A methionine sits in a loop of the target, a bilaterian homolog of translationally-controlled tumor protein, offering a greasy side chain in an otherwise acidic stretch. The binder facing it is a 71-residue minibinder with two helices. Every structure and every statement about binding here comes from computational prediction, not measurement.

Target sequence: MKIYKDIITGDEMFADTYKMKLVDDVIYEVYGKLITRQGDDIKLEGANASAEEADEGTDITSESGVDVVLNHRLTECFAFGDKKSYTLYLKDYMKKVLAKLEEKSPDQVDIFKTNMNKAMKDILGRFKELQFFTGESMDCDGMVALVEYREINGDSVPVLMFFKHGLEEEKC

Starting binder sequence: SRRRRRMIRIIDRIFRPLLPIHYFLYYILFKKRAEPPSEENDREIRRIKAQIKILRQILLALRERLRRLRQ

A model of the two together, with the target as the first chain:
């Protein structure tokens, strides 16, 4: 099993246990599933009644969401209120990734610059359809993964996108 | 236990609203980083970063507490 870790934060982002593909040598697309994981605890009932009586009788220990997000404790990121703020993040982030790439894997620099620029234009064109997730550390100076729901064979599939060159592989 | 479940609810109620605030501070930070450099702007960036650091430490501690209670 390979674990993919953020080279900036060290956060575990995902593993090779999902259906995935590498797009243009710069983006891992990981195909997730919506799941619910439950313990023996009870969910809150009704918005109004549960809110007023949450300190009595019922607990929330179940969790729902995208399997990859839950398994790796990815945290939804609300830092990007508009396309401009995300673009500013990307410019800073890609500078950091490029600097590490020039140091450790200079043979990857040309493909990173070329294909990532194209990928970033495509991503920015779809900005309104994206959700954003940090790793467990909730550090937006590292990688912020993207989630887009795509229609595949009549199903709405959460596709997670991670930047290859911002990741380090660890065999477990 | 009933006490463990109540504690989970209390901590989750604190955690949930703080997380959007944490990321809103990052939103402000990215906008400030895009402004021209100045002593005033650099001071504001350092202040926002300090606020982010404190809030992130609180959020991480709350999340760890929730994880331990759910074991």
């Amino acid at each position: 099993m390979k674990i993919y870790k953020d080279i900036i934060t060290g956060d575990e982002m995902f593993a090779d246990t999902y259906k995935m593909k590498l797009v243009d040598d710069v983006i891992y697309e990981v195909y997730g599933k919506l799941i619910t994981r439950q313990g023996d605890d009870i969910k809150l009932e009704g918005a109004n009644a549960s809110a007023e009586e949450a300190d009595e009788g019922t607990d929330i220990t179940s969790e729902s969401g995208v399997d990859v997000v839950l398994n790796h404790r990815l945290t939804e990121c609300f830092a990007f209120g508009d396309k401009k703020s995300y673009t500013l993040y990307l410019k800073d982030y890609m500078k950091k990734v490029l600097a590490k790439l020039e140091e450790k894997s200079p043979d990857q620099v040309d493909i990173f610059k070329t294909n990532m620029n194209k990928a970033m234009k495509d991503i920015l064109g779809r900005f309104k359809e994206l959700q954003f997730f940090t790793g467990e550390s909730m550090d937006c100076d590292g990688m912020v993964a993207l989630v887009e729901y795509r229609e595949i064979n009549g199903d709405s599939v959460p596709v997670l996108m991670f930047f290859k060159h911002g990741l380090e592989e660890e065999k477990c | 236990s009933r006490r463990r479940r109540r504690m989970i609810r209390i901590i989750d109620r604190i955690f949930r609203p703080l997380l959007p605030i944490h990321y809103f501070l990052y939103y402000i930070l990215f906008k400030k980083r895009a402004e021209p450099p100045s002593e005033e702007n650099d001071r504001e960036i350092r202040r926002i970063k300090a606020q982010i650091k404190i809030l992130r430490q609180i959020l991480l501690a709350l999340r760890e507490r929730l994880r331990r209670l759910r074991q």

That methionine is the target's Met138, and in the starting model the binder's Leu19, His22, Leu59, Leu60 and Arg63 surround it. Next to it, the binder's Tyr26 meets target Asp139 and Cys140. Binder Tyr23 lies along a second target loop, around Phe78, while Tyr27, Phe30 and Ala34 reach the target helix bearing Ser85, Leu88 and Tyr89. All substitutions are in the binder, and each mutant is made from and compared with the current lead, initially the starting design.

Predicted binding verdict, I8M with H22L and Y26K: much worsened. All three lie in the first helix. His22 donates or accepts a hydrogen bond at the backbone of target Met138, whereas Leu22 only grazes that residue. Lys26 rests against target Ala79 and Cys140 but loses the tyrosine's hydrogen bonds to Asp139 and Cys140. Met8 finds a new contact with target Ile42. The lost hydrogen bonds are a plausible cause, though the substitutions cannot be separated here.

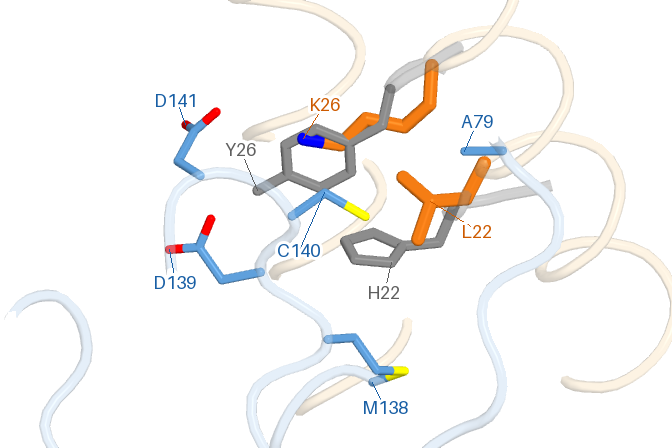
Y26K and H22L near target Met138, Asp139 and Cys140, with old side chains in gray, new ones in orange and target residues in blue. Throughout, dashed lines are the polar contacts of just the one model drawn; a bond that most other predictions lack is treated as absent in the text.

The L59K, L60I, R63K mutant is predicted to underperform the current lead by a wide margin. In the second helix, Lys59 still touches target Met138, but now brings a charge to a nonpolar neighbor. Ile60 keeps target Ser137 and lets go of Met138. Lys63 retains the hydrogen bond to target Thr75 without the arginine's contacts to Glu136 and Met138. Together they probably weaken the nonpolar cover around the methionine.

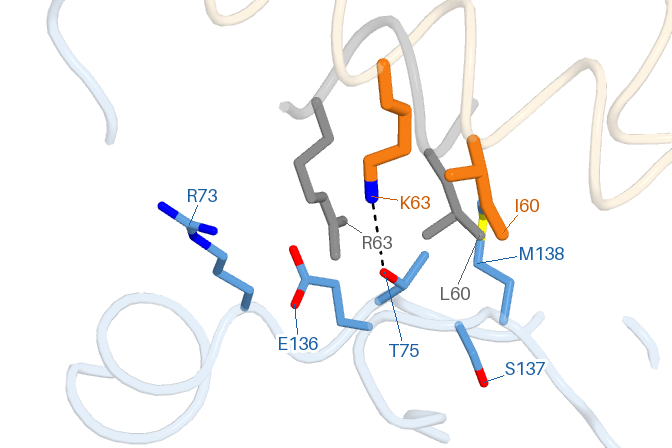
R63K and L60I beside target Thr75, Glu136, Ser137 and Met138.

When it comes to R9A, R63A and R70G, predicted binding stays about where it was. Binder positions 9 and 70 have no lasting contact before or after. Ala63 gives up the hydrogen bonds to target Thr75 and Glu136 and merely brushes Met138. The binder settles differently, its Phe15 reaching Met138 as Leu60 leaves it, and its Arg67 pairing with Glu136. These gains may offset the losses, making Arg63 look replaceable. The current lead is kept.

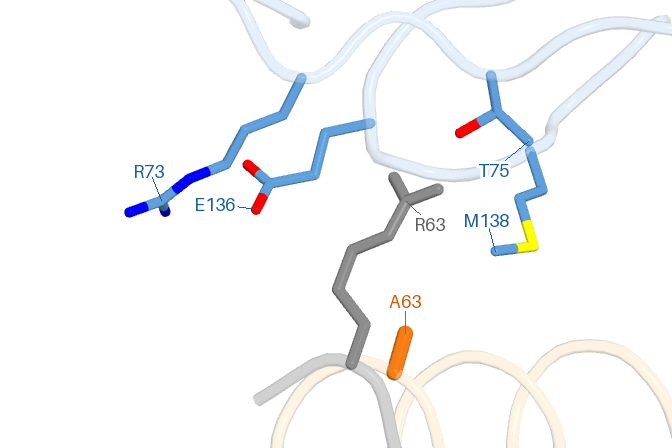
R63A with target Arg73, Thr75, Glu136 and Met138.

R5K with Y27W and L60V is predicted to be strongly unfavorable for binding. The mutant cannot be placed reliably, so only the old contacts are known. Binder Arg5 forms a salt bridge with target Asp59, Tyr27 leans on target Ala79 and Ser85, and Leu60 covers target Ser137 and Met138. Tryptophan may be too bulky, or valine too short.

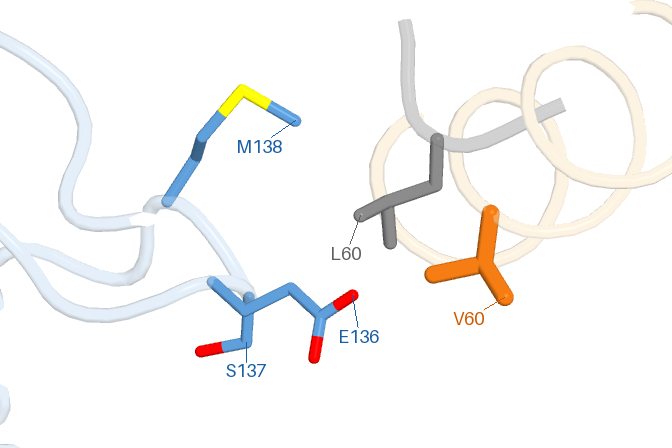
L60V laid onto the earlier design's pose, near target Glu136, Ser137 and Met138.

Computed verdict, H22L with Y23D and Y26E: binding much worsened. No dependable complex emerges. These neighbors on the first helix normally engage both target loops, with Tyr23 spanning Glu76 to Ala79 and hydrogen-bonding to Thr134. Removing three rings while adding two negative charges near the target's acidic loop may be too much at once.

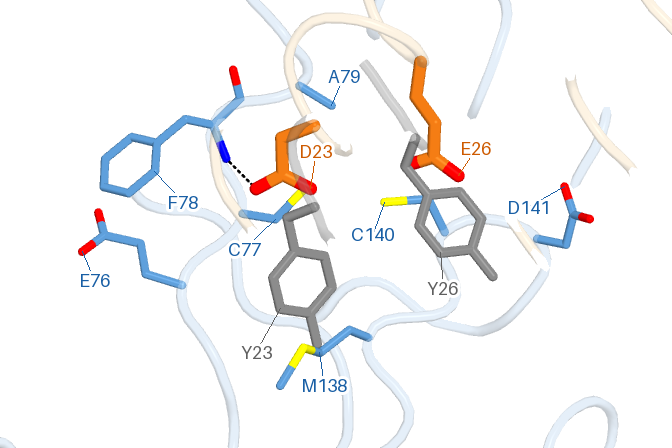
Y23D and Y26E beside target Glu76, Phe78, Met138, Cys140 and Asp141.

The D12E mutant's predicted binding falls far short of the current lead's. Asp12, in the binder's first helix, has no regular partner on the target, and glutamate keeps the charge while adding one methylene. Yet the model no longer finds a convincing placement. The contacts do not explain this.

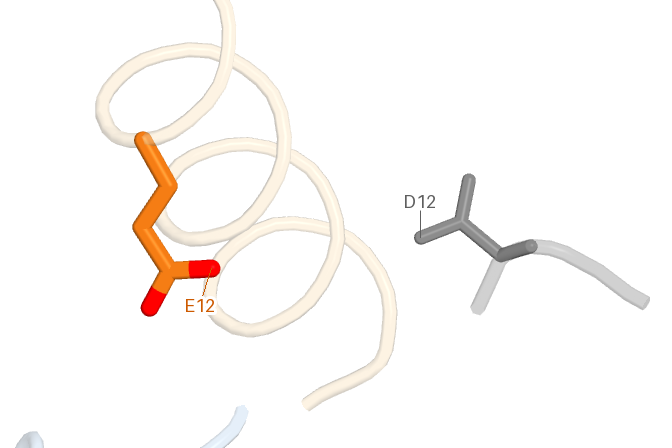
D12E laid onto the earlier design's pose, with no target residue close enough to draw.

With R9L, L60P and R70Y, predicted binding gets worse. Leu9 stays clear of the target, like the arginine before it, and Tyr70 picks up target Ile42. Pro60 keeps target Ser137 but loses Met138, while binder Arg63 trades its hydrogen bond to the backbone of target Glu136 for one to that of Arg73. Proline lacks the amide hydrogen a helix needs, so strain in the second helix is one possible cause.

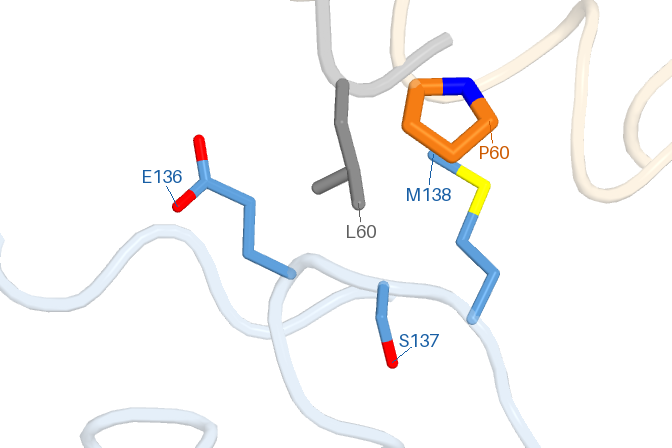
L60P next to target Glu136, Ser137 and Met138.

H22L alone is predicted to be strongly unfavorable for binding. The complex becomes too uncertain to read new contacts from. Leucine cannot make the histidine's hydrogen bond to the backbone of target Met138, and it is branched where histidine is flat. Either polarity or shape could matter, and this substitution could by itself account for the earlier losses that include it.

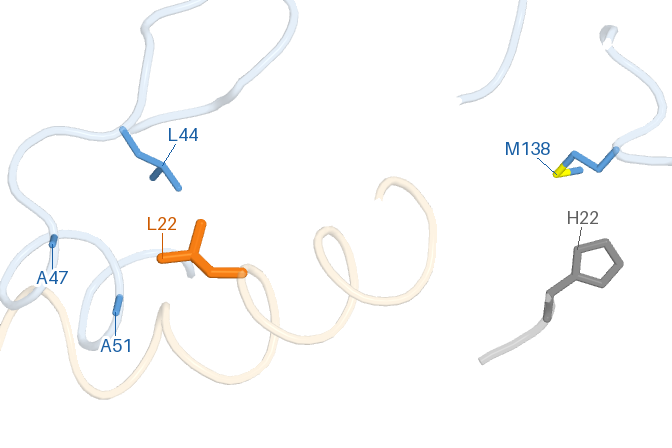
H22L laid onto the earlier design's pose, with target Leu44, Ala47, Ala51 and Met138.

Modelled binding verdict, Y26L: much worsened. Leu26 touches target Ala79 and Cys140, as lysine does in this position, but has no hydroxyl to bond with Asp139 and the Cys140 backbone. The binder moves, its His22 losing the bond to target Met138 and its Tyr23 coming away from Ala79 and Cys140. The tyrosine seems to hold the first helix in register against this loop.

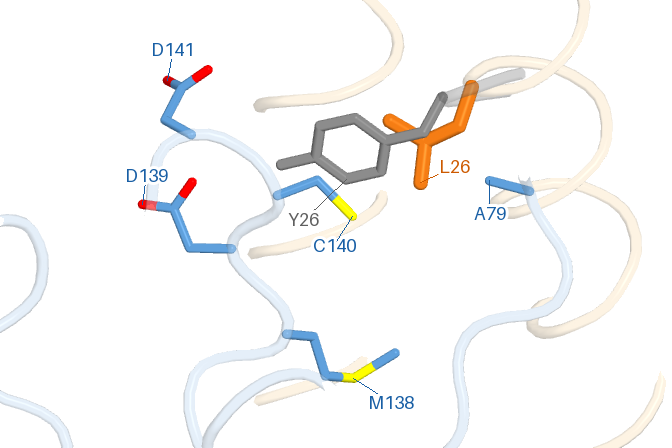
Y26L beside target Ala79, Asp139, Cys140 and Asp141.

The I8K, R9L, R56E mutant is expected to bind far less well than the current lead. Its position on the target is unresolved. Binder Ile8 and Arg9 have no stable contacts to lose, but Arg56, in the second helix, hydrogen-bonds to the backbone of target Ser137. Glutamate cannot donate that bond and could be repelled by target Asp139, which makes it the likeliest suspect.

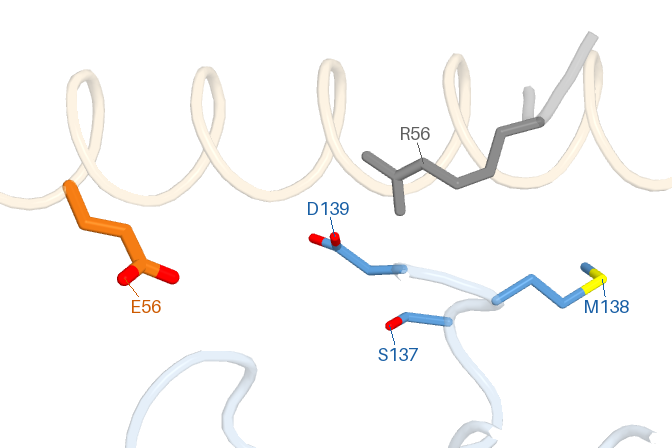
R56E laid onto the earlier design's pose, near target Ser137, Met138 and Asp139.

As for R9K, L19M and Y23R, predicted binding gets much worse. No trustworthy arrangement is found. Binder Arg9 has no fixed partner, Leu19 bridges target Thr75 and Met138, and Tyr23 fills the space beside target Cys77, Phe78 and Ala79. A long, positively charged arginine may fit that space poorly, although the more flexible Met19 could contribute.

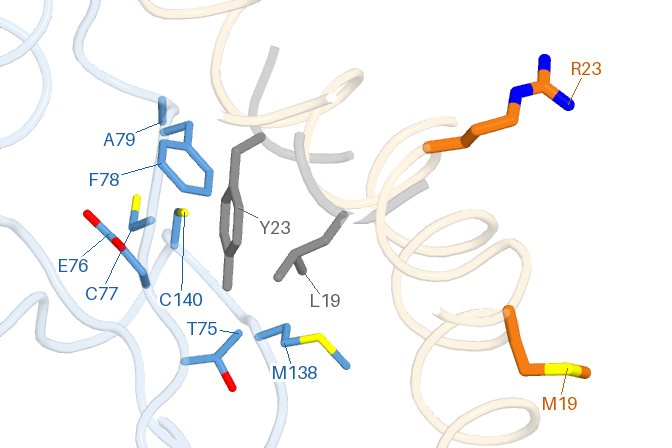
Y23R and L19M laid onto the earlier design's pose, among target Thr75, Phe78, Ala79 and Met138.

R13L with L19Q and R63A is strongly unfavorable for predicted binding. Again the mutant has no well-defined placement. Binder Arg13 makes no lasting target contact, and R63A has been tolerated in another combination. Suspicion therefore falls on Gln19, which replaces the leucine against target Thr75 and Met138 with a polar amide just as the neighboring Arg63 is removed.

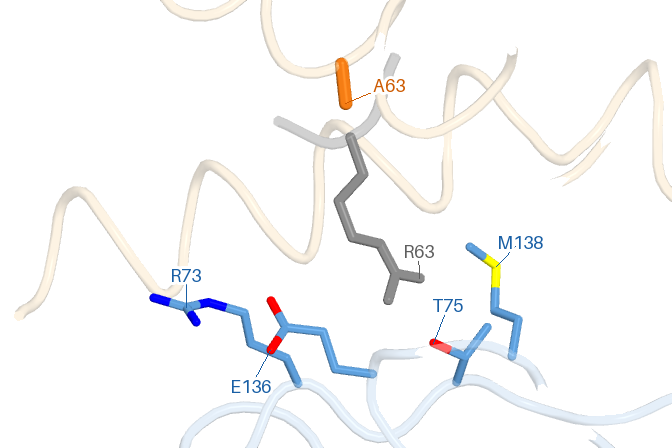
R63A laid onto the earlier design's pose, with target Arg73, Thr75, Glu136 and Met138.

Predicted verdict, R13F with H22L and F24R: binding much worsened. The model cannot seat this binder with any certainty. In its first helix, neither Arg13 nor Phe24 regularly touches the target, while His22 bonds to target Met138. Since H22L alone has a similar effect, little can be learned about the other two.

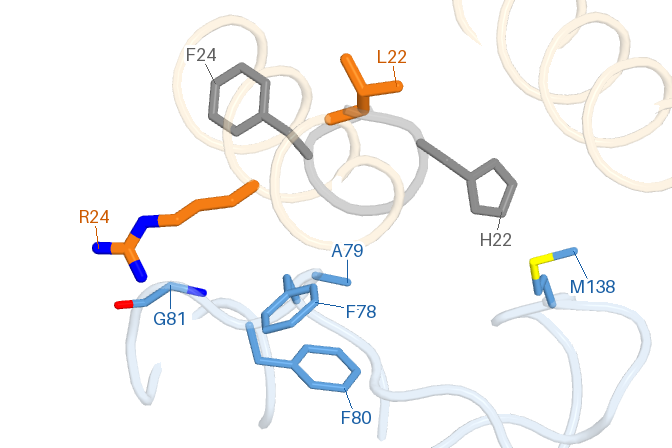
F24R and H22L laid onto the earlier design's pose, near target Phe78, Phe80, Gly81 and Met138.

The Y23F mutant is predicted to outperform the current lead. Removing the hydroxyl costs the hydrogen bond to target Thr134, but the ring keeps its contacts with Glu76 through Ala79, Thr134 and Cys140, and adds Thr75. Binder Tyr26 also comes to rest against target Asp139. The hydroxyl apparently contributes less than the snugger fit available without it. Y23F is carried forward, and this mutant becomes the current lead.

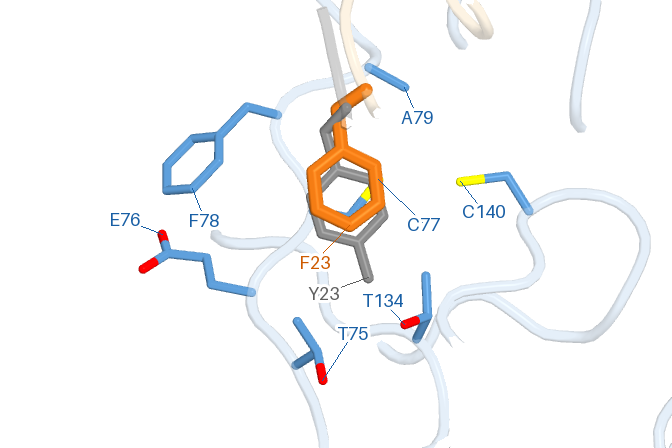
Y23F among target Thr75, Cys77, Phe78, Ala79, Thr134 and Cys140.

Turning to D12E, H22L and F23D, predicted binding gets worse. Glu12 remains away from the target, and Leu22 hardly reaches target Met138. Asp23 hydrogen-bonds to the backbone of target Phe78 and touches that residue, but abandons the ring's other contacts. Binder Tyr27 also loses target Gly81 and Asp82. Curiously, the loss is milder than D12E or H22L alone causes in the starting design, so those effects seem to depend on context.

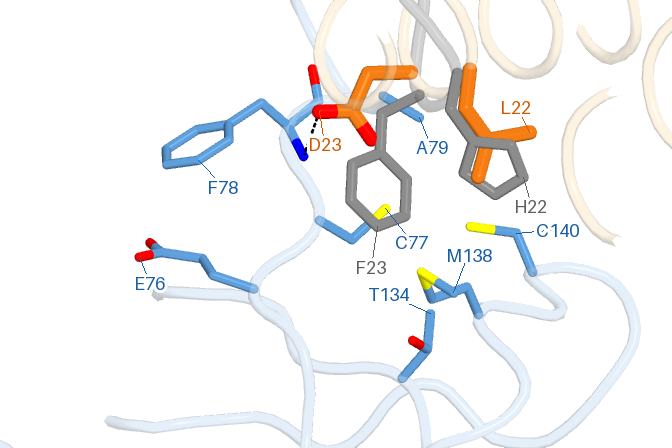
F23D and H22L with target Cys77, Phe78, Ala79 and Met138.

F23D with K31Y and R47I is computed to be strongly unfavorable for binding. No credible complex is available to inspect. The mutant gives up the Phe23 ring along the target's Phe78 loop, whereas Lys31, farther along the first helix, only skims target Leu88, and Arg47, in the second, has no target partner. Losing the ring is an obvious candidate, but nothing here isolates it.

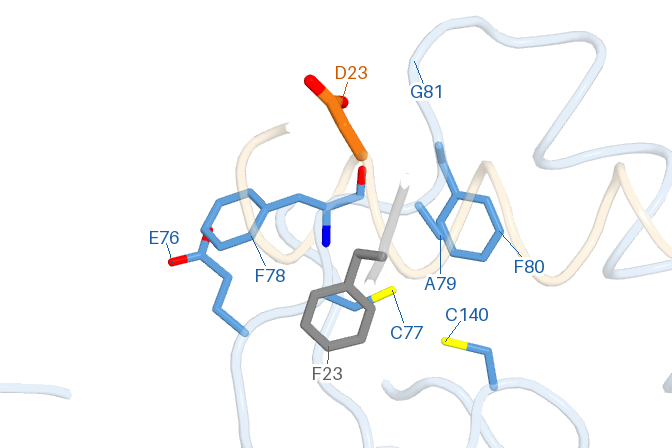
F23D laid onto the earlier design's pose, beside target Cys77, Phe78, Ala79 and Cys140.

Computed binding verdict, H22L with K31Y and K53E: much worsened. The binder's placement is again unclear. Its Lys53, in the second helix, has no consistent target contact, and its Lys31 has only the faint one with target Leu88. Replacing His22 beside target Met138 may be explanation enough, so this says little about Tyr31.

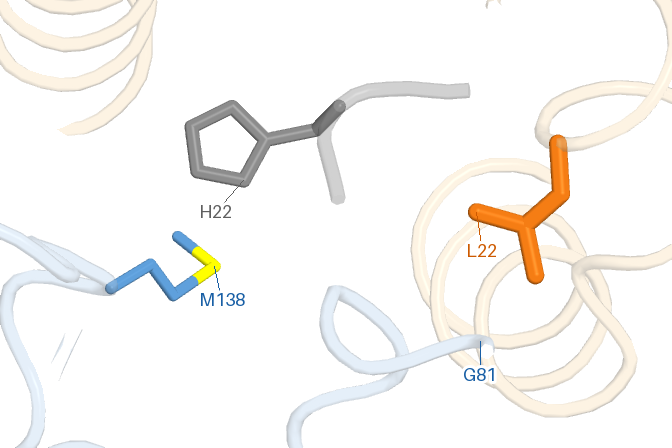
H22L laid onto the earlier design's pose, with target Gly81 and Met138.

The P17I, F23D, K31Y mutant's predicted binding surpasses the current lead's. Tyr31 reaches well beyond the lysine's contact, hydrogen-bonding to target Asp82 and lying against Lys84, Ser85 and Leu88. Asp23 covers less than the ring, but touches target Cys77, Phe78 and Ala79 and hydrogen-bonds to the Phe78 backbone. Binder Phe15 gains target Met138, and His22 exchanges its hydrogen bond there for close packing.

Position 17 has no lasting target contact as either residue, but replacing proline may let the first helix lie more favorably. F23D and K31Y fare badly when accompanied by R47I instead, so either P17I helps them or R47I undermines them. All three substitutions are carried forward together.

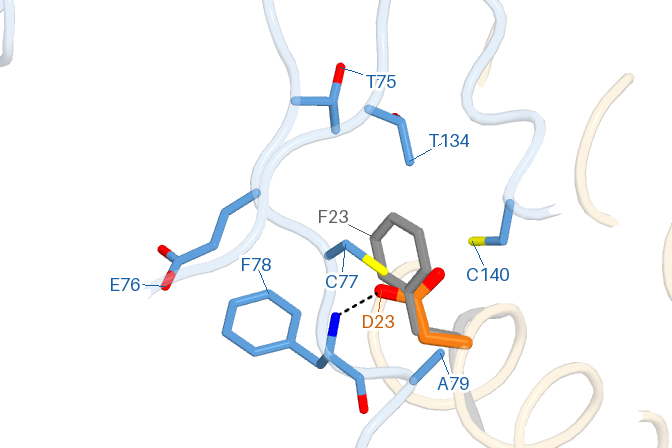
F23D among target Thr75, Cys77, Phe78, Ala79 and Thr134.

This mutant is the best design overall, differing from the start by P17I, Y23D and K31Y. It is predicted to bind far better than the starting design, with a confidently modelled interface.

Final binder sequence: SRRRRRMIRIIDRIFRILLPIHDFLYYILFYKRAEPPSEENDREIRRIKAQIKILRQILLALRERLRRLRQ

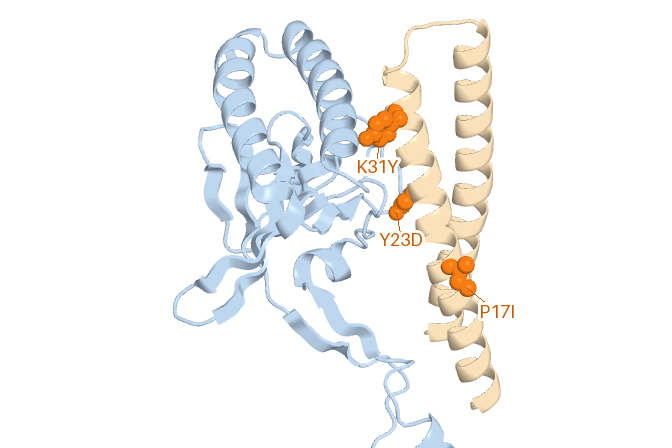
The whole final complex, with the target in pale blue, the binder in pale orange and the side chains that differ from the start as orange spheres.

The predictions favor a binder that encloses the target's Met138 with largely nonpolar side chains, here Phe15, Leu59 and Leu60, and keeps Leu19 nearby against target Thr75 and Phe78. They favor histidine at binder position 22, perhaps for its shape, since its hydrogen bond is absent from the best design. At position 26 they favor tyrosine, whose hydroxyl can bond to target Asp139 and the Cys140 backbone.

Along the target's Phe78 loop, binder position 23 does better with phenylalanine than tyrosine, while aspartate bonded to the backbone succeeds only alongside Ile17 and Tyr31. Aromatic side chains at binder positions 27, 30 and 31 extend the interface over target Asp82 and the adjoining helix. Binder Arg4, Arg9, Arg33 and Arg56 complement the acidic rim, pairing with target Asp41, Glu56, Asp141 and Asp139 respectively, whereas Arg63 appears more negotiable.

The clearest things to avoid are leucine at binder positions 22 and 26 and, for reasons the contacts leave open, glutamate at 12. On the weaker evidence of combined substitutions, the predictions also disfavor polar or charged replacements for Leu19 and Leu59, β-branched residues or proline at 60, arginine at 23, and a negative charge at 56 facing the target's acidic loop.